Target sequence: MSYTLEALVEKMMASLPDDYIIQNDDDALIKAAFTAEELGEVIKAIAHGTDREVVKECADAIVGLLQIMTFYNYQGPEGIDSALDETLARLSRRKASKIEE

Starting binder sequence: MTPREAAEEFLEINLGVADDPEVVEAFSALFRRYGVRSLEDFRELREAFRRGGYRGFHAAAARLRRRQQ

The target is an NTP pyrophosphohydrolase MazG-like domain-containing protein from Methanocella. Its largely helical site includes a nonpolar patch (Tyr20, Leu29, Ile30, Ala33, Phe34, Ala36) bordered by acidic residues (Asp19, Asp26, Asp27, Glu37). All mutations are in the binder, which has 69 residues and four helices. Structures and binding effects alike are computed, not measured.

## Mutant 1

Problem: Binder Phe57, in helix 4, rests against target Ile30 and Phe34. Explain briefly how mutating phenylalanine 57 to tyrosine changes binding.

Solution: It erodes predicted binding. No reliable complex emerges, so contacts cannot explain the loss.

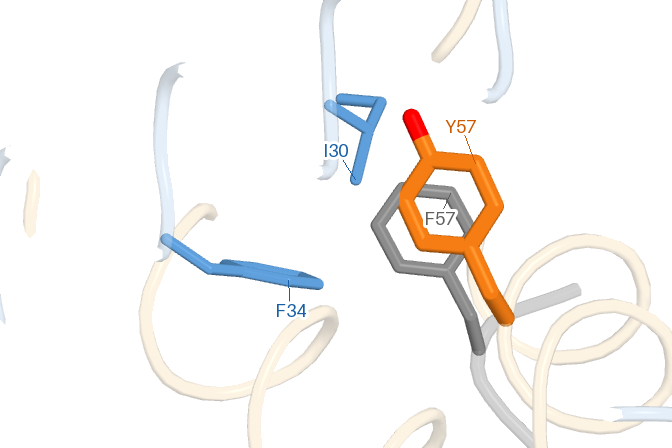
Phenylalanine 57 to tyrosine, with the old side chain gray, the new one orange, and target Ile30 and Phe34 blue. These views use one predicted model apiece and draw its polar contacts as dashes; the text follows the consensus of the predictions, so the two can differ.

## Mutant 2

Problem: Next to Phe57, binder His58 grazes target Asp27. Is a mutant combining phenylalanine 57 to tyrosine and histidine 58 to tyrosine stronger or weaker than the running best?

Solution: Stronger, by prediction, and both mutations carry forward. Tyr57 retains the phenylalanine's contacts, while Tyr58 hydrogen-bonds to target Asp27 and leans on Ile30. Binder Phe10 and Asn14 gain contacts, though Arg55 loses target Asp19. Since Tyr57 alone does harm, Tyr58 probably drives the gain by serving both an acid and a nonpolar neighbor.

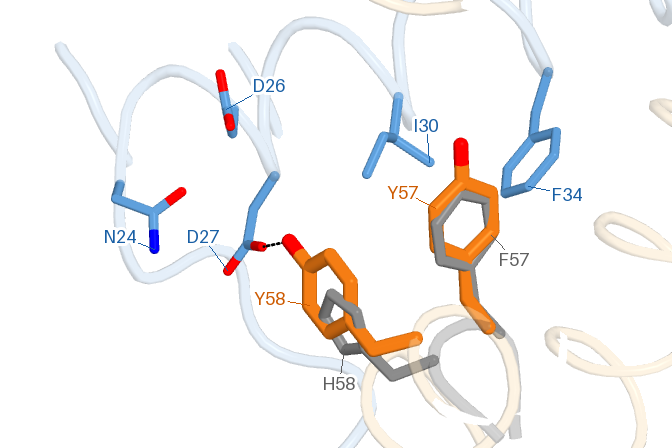
Phenylalanine 57 to tyrosine and histidine 58 to tyrosine, with target Asp27, Ile30 and Phe34.

## Mutant 3

Problem: Binder Phe10, in helix 1, covers target Ala33, Ala36 and Glu37. Would phenylalanine 10 to methionine make binding weaker or stronger?

Solution: Much weaker, the prediction says, with no dependable binding arrangement. A broad ring may cover the small alanines better than a flexible chain.

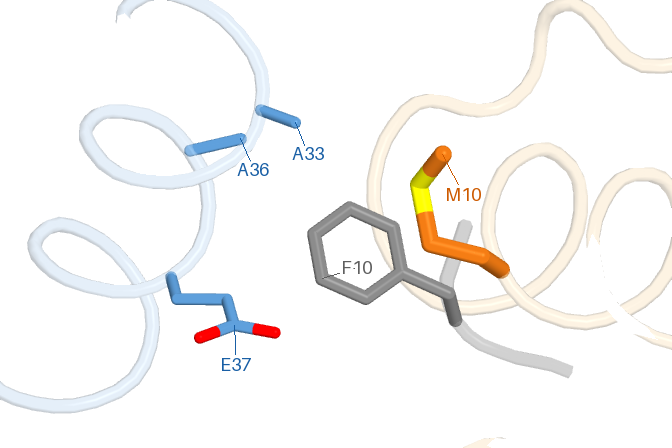
Phenylalanine 10 to methionine, with target Ala33, Ala36 and Glu37.

## Mutant 4

Problem: Binder Arg46, in helix 3, lies against target Phe34 and Glu37, forming a salt bridge with the latter. Which way does binding move with arginine 46 to tyrosine?

Solution: Predicted binding falls steeply, and the binder's placement becomes uncertain. Losing the positive charge beside Glu37 is a likely cause.

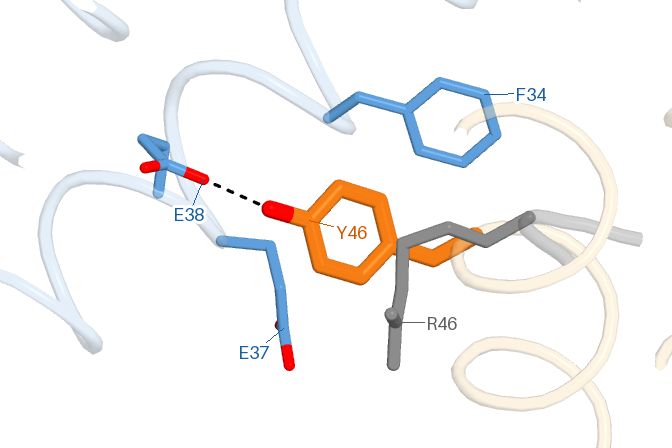
Arginine 46 to tyrosine, with target Phe34, Glu37 and Glu38.

## Mutant 5

Problem: Binder Arg50 in helix 3 and Gly53 in the following loop hydrogen-bond through their backbones to target Tyr20. What do arginine 50 to phenylalanine and glycine 53 to histidine together do to affinity?

Solution: They greatly reduce computed affinity, leaving no trustworthy complex. The turn may need glycine's flexibility, but either mutation could be responsible.

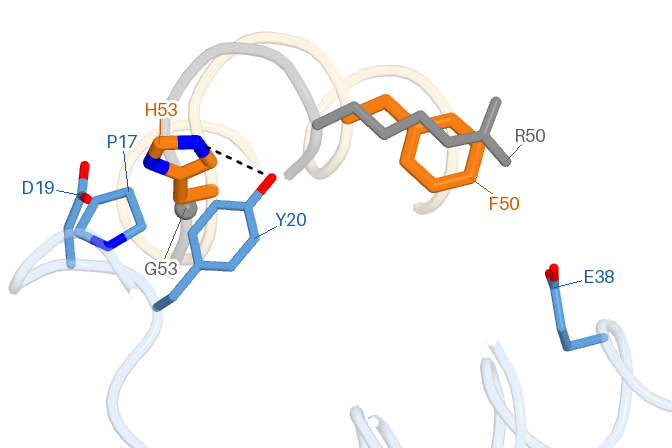
Arginine 50 to phenylalanine and glycine 53 to histidine, with target Asp19, Tyr20 and Glu38.

## Mutant 6

Problem: Binder Asn14, in helix 1, touches target Ala36 and Glu37. How does asparagine 14 to leucine change binding?

Solution: It severely erodes modelled binding, and the new contacts are uncertain. Leucine may suit the neighboring acid less well than a small polar amide does.

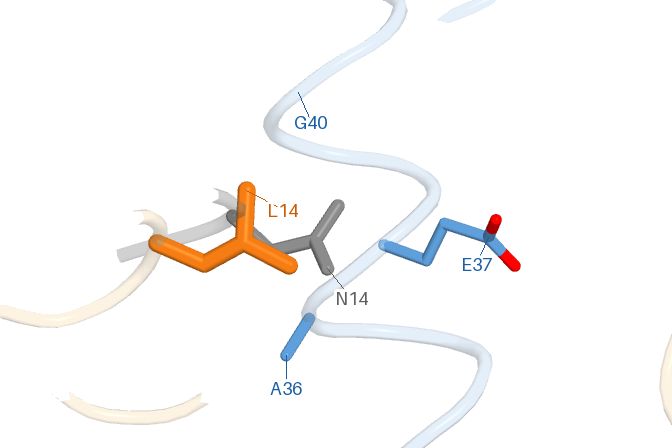
Asparagine 14 to leucine, with target Ala36, Glu37 and Gly40.

## Mutant 7

Problem: Binder Tyr34, in helix 2, hydrogen-bonds to target Asp26, while binder Tyr58 bonds to Asp27 and touches Ile30. Do tyrosine 34 to tryptophan and tyrosine 58 to phenylalanine together give a stronger or weaker binder?

Solution: A far weaker one, as computed. Both new rings meet target Ile30, but both hydrogen bonds vanish. That probably outweighs binder Arg55's recovered salt bridge to target Asp19, though each mutation's share is unknown.

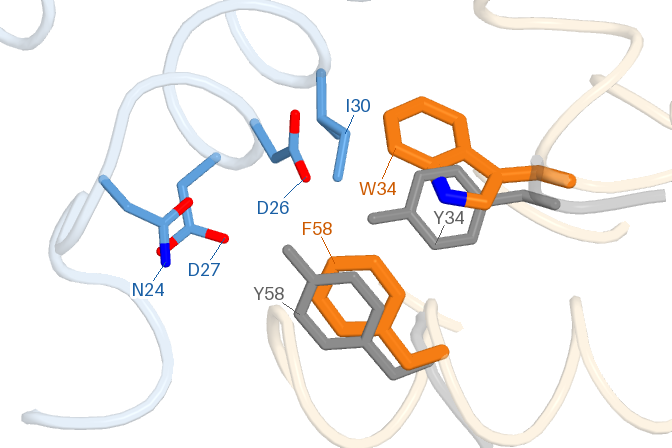
Tyrosine 34 to tryptophan and tyrosine 58 to phenylalanine, with target Asp26, Asp27 and Ile30.

## Mutant 8

Problem: Binder Leu15, in helix 1, sits against target Ala36 and Leu39, and the binder's loop residue Gly52 skims Asp19 and Tyr20. Would leucine 15 to isoleucine plus glycine 52 to tyrosine weaken or strengthen binding?

Solution: Weaker binding is expected. Ile15 loses target Leu39 and only brushes Ala36, while Tyr52 adds no firm contact. Binder Arg55 regains its salt bridge. Poorer packing may explain the loss, but the mutations are not tested separately.

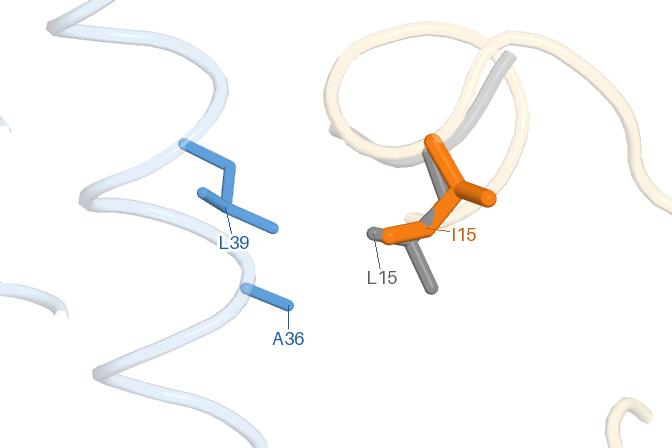
Leucine 15 to isoleucine, with target Ala36 and Leu39.

## Mutant 9

Problem: Binder Phe42, in helix 3, contacts target Ala33, Phe34 and Glu37. Which direction does binding move with phenylalanine 42 to tyrosine?

Solution: Upward in the prediction, making this the running best. Tyr42 gives up target Ala33, keeps the other two contacts and hydrogen-bonds to Glu37. Binder Arg55 also recovers its bridge to target Asp19. The hydroxyl likely helps by giving a nearby acid a partner while the ring stays packed.

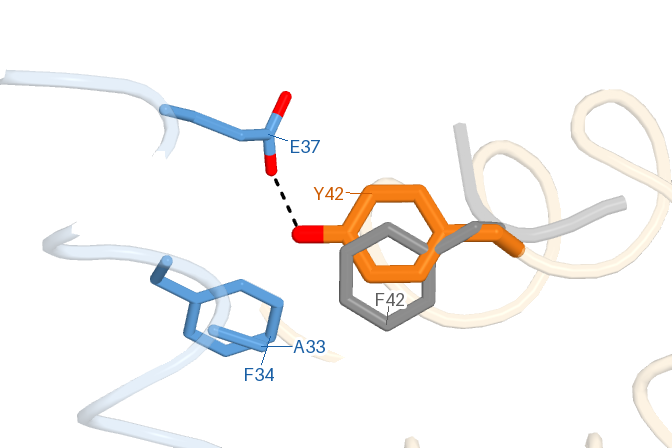
Phenylalanine 42 to tyrosine, with target Ala33, Phe34 and Glu37.

## Mutant 10

Problem: Binder Glu12, in helix 1, has no lasting target contact. What does glutamate 12 to alanine do to affinity?

Solution: It reduces predicted affinity. Ala12 also stays off the target, but binder Leu15 loses target Leu39, suggesting an indirect effect through the helix.

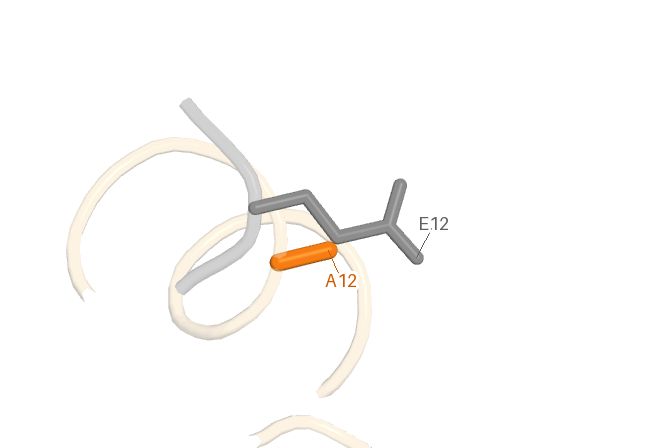
Glutamate 12 to alanine, with no target residue close enough to draw.

## Mutant 11

Problem: Binder Ala59, in helix 4, makes no persistent contact with the target. How does alanine 59 to glutamate change binding?

Solution: It leaves computed binding about as is, and is not kept. Glu59 likewise finds no partner, which presumably makes its charge tolerable.

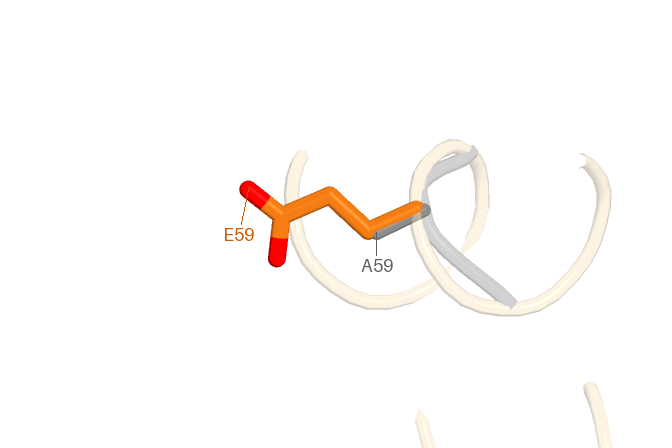
Alanine 59 to glutamate, with no target residue near enough to show.

## Mutant 12

Problem: Binder Arg46 now touches target Phe34 and bridges to Glu37. Is the arginine 46 to lysine mutant stronger or weaker than the running best?

Solution: Neither; it is predicted to be about on par, and arginine stays. Lys46 preserves both interactions, suggesting that a long, positive side chain is what matters.

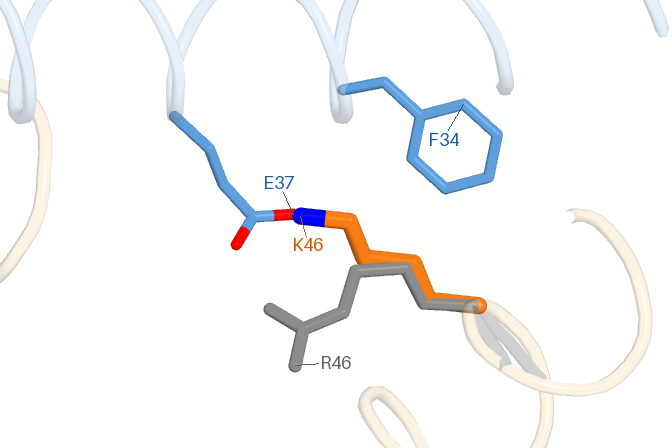
Arginine 46 to lysine, with target Phe34 and Glu37.

## Mutant 13

Problem: Binder Tyr34 touches and hydrogen-bonds to target Asp26, while binder Gly52 grazes Asp19 and Tyr20. Would tyrosine 34 to alanine plus glycine 52 to alanine make binding weaker or stronger?

Solution: Far weaker, by prediction. Ala34 loses hold of the target and binder Leu15 loses target Leu39, although Ala52's backbone bonds to target Tyr20. Removing the tyrosine is a plausible cause, but the loop mutation may contribute.

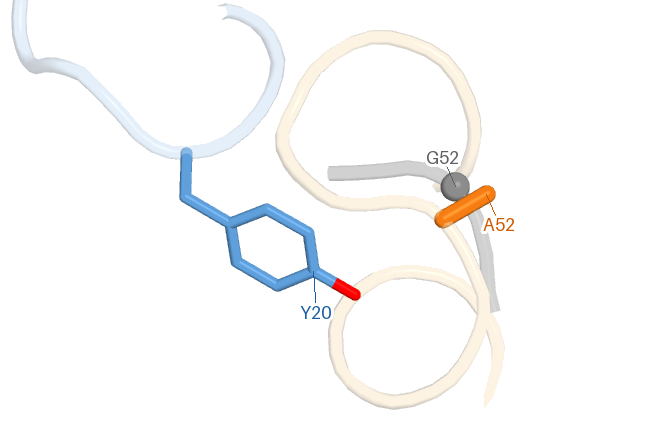
Glycine 52 to alanine, with target Tyr20.

## Mutant 14

Problem: Binder Ala18, in a loop, has no regular target partner, whereas Arg46 engages target Phe34 and Glu37. Where does binding move with alanine 18 to proline plus arginine 46 to lysine?

Solution: Sharply downward, as modelled. Lys46 keeps those partners and Pro18 gains none, so contacts offer no explanation. Lysine alone is tolerated, which implicates proline, perhaps through its constrained backbone.

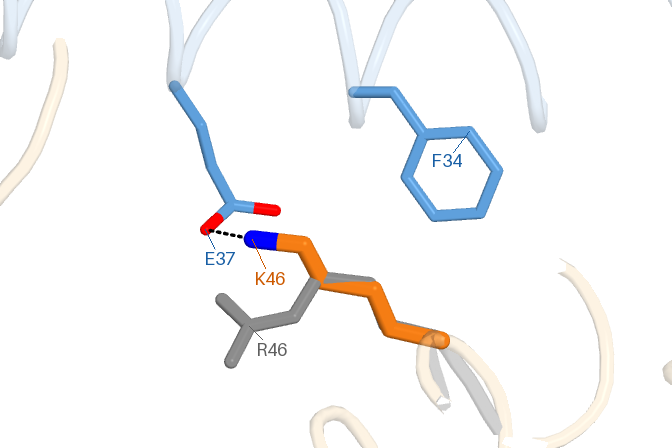
Arginine 46 to lysine, beside target Phe34 and Glu37.

## Mutant 15

Problem: Binder Arg46 meets target Phe34 and Glu37, while its helix neighbor Glu47 lacks a stable contact. What do arginine 46 to lysine and glutamate 47 to alanine do to affinity?

Solution: They leave predicted affinity roughly alone, and neither is kept. Lys46 maintains the salt bridge and Ala47 stays off the target, so Glu47 appears dispensable.

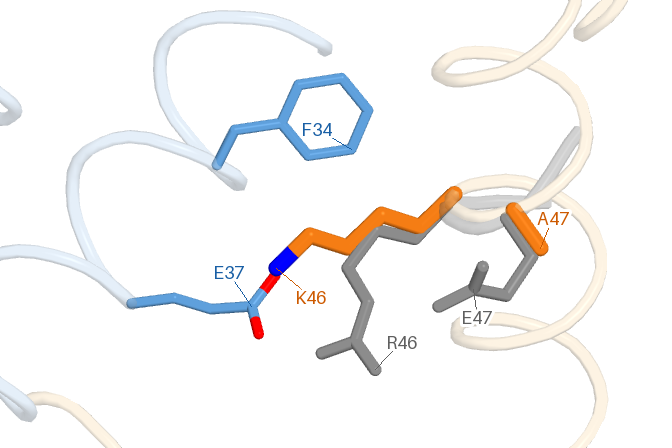
Arginine 46 to lysine and glutamate 47 to alanine, with target Phe34 and Glu37.

## Mutant 16

Problem: Binder Tyr58 hydrogen-bonds to target Asp27 and rests on Ile30. Explain briefly how tyrosine 58 to glutamate changes binding.

Solution: It greatly erodes computed binding, and no convincing complex forms. Glutamate removes the ring and probably repels Asp27.

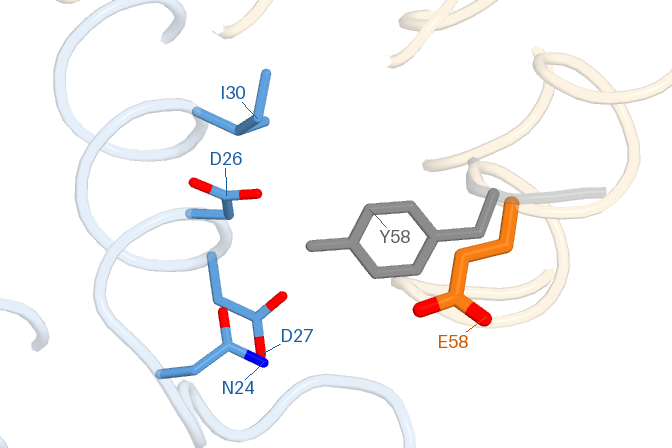
Tyrosine 58 to glutamate, with target Asp26, Asp27 and Ile30.

## Mutant 17

Problem: Binder Phe49, in helix 3, nestles against target Tyr20 and Phe34. Does phenylalanine 49 to methionine give a stronger or weaker binder?

Solution: A much weaker one is predicted. Met49 retains Phe34 but loses Tyr20, suggesting that a ring better spans these two aromatic residues.

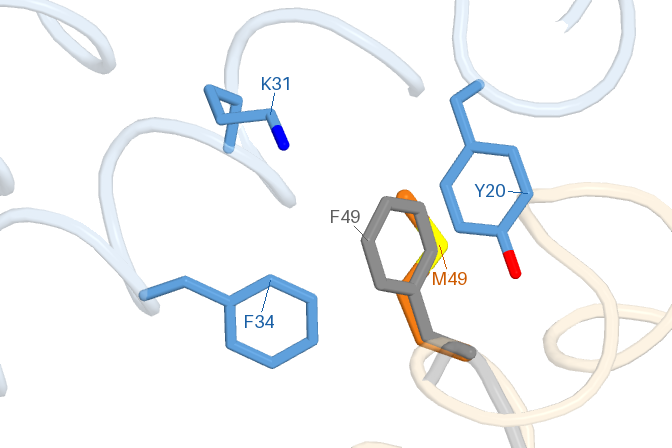
Phenylalanine 49 to methionine, with target Tyr20, Lys31 and Phe34.

## Mutant 18

Problem: Binder Leu30, in helix 2, meets target Leu29 and Ile30. Would leucine 30 to tyrosine weaken or strengthen binding?

Solution: It is expected to weaken binding greatly. Tyr30 keeps both contacts and reaches target Ala33, but binder Phe27 loses target Leu29 and binder Tyr34 loses Asp26. The larger ring probably displaces its neighbors.

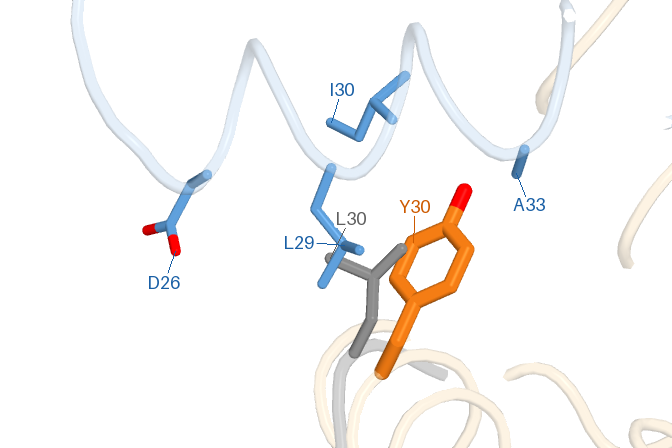
Leucine 30 to tyrosine, with target Asp26, Leu29, Ile30 and Ala33.

## Mutant 19

Problem: Binder Arg46 contacts target Phe34 and Glu37, while binder Ala59 has no steady partner. Which way does binding move with arginine 46 to lysine plus alanine 59 to glutamate?

Solution: Predicted binding stays about flat, and the running best stands. Lys46 holds the salt bridge and Glu59 remains unengaged, consistent with each mutation alone.

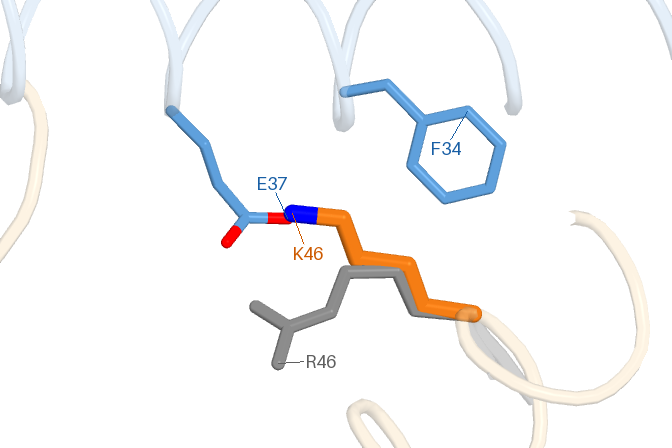
Arginine 46 to lysine, near target Phe34 and Glu37.

## What the target favors

The best design is mutant 9, predicted to bind far better than the start. It carries phenylalanine 42 to tyrosine, phenylalanine 57 to tyrosine and histidine 58 to tyrosine.

Final binder sequence: MTPREAAEEFLEINLGVADDPEVVEAFSALFRRYGVRSLEDYRELREAFRRGGYRGYYAAAARLRRRQQ

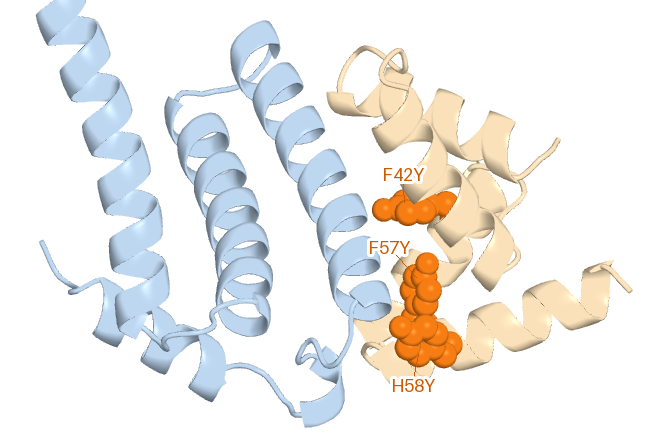
The final complex, with the target pale blue, the binder pale orange and side chains that differ from the start as orange spheres.

Over the nonpolar patch, the predictions favor well-fitted binder side chains: rings at Phe10 and Phe49, leucine at 30 and possibly leucine at 15. Binder Phe27 and Tyr54 also cover this patch but are untested, and Tyr57 shows no benefit alone.

At the acidic border, they favor hydrogen-bond donors and positive charge. Binder Tyr42 and either arginine or lysine at 46 pair with target Glu37, with binder Asn14 alongside. Binder Tyr58 pairs with target Asp27, and binder Tyr34, on less direct evidence, matters for target Asp26.

The predictions discourage methionine in place of the packing rings, extra bulk at 30, leucine at 14, an acid at 58 and loss of charge at 46. They also suggest caution with the loop glycines, proline at 18 and alanine at 12, since even residues with little target contact can matter.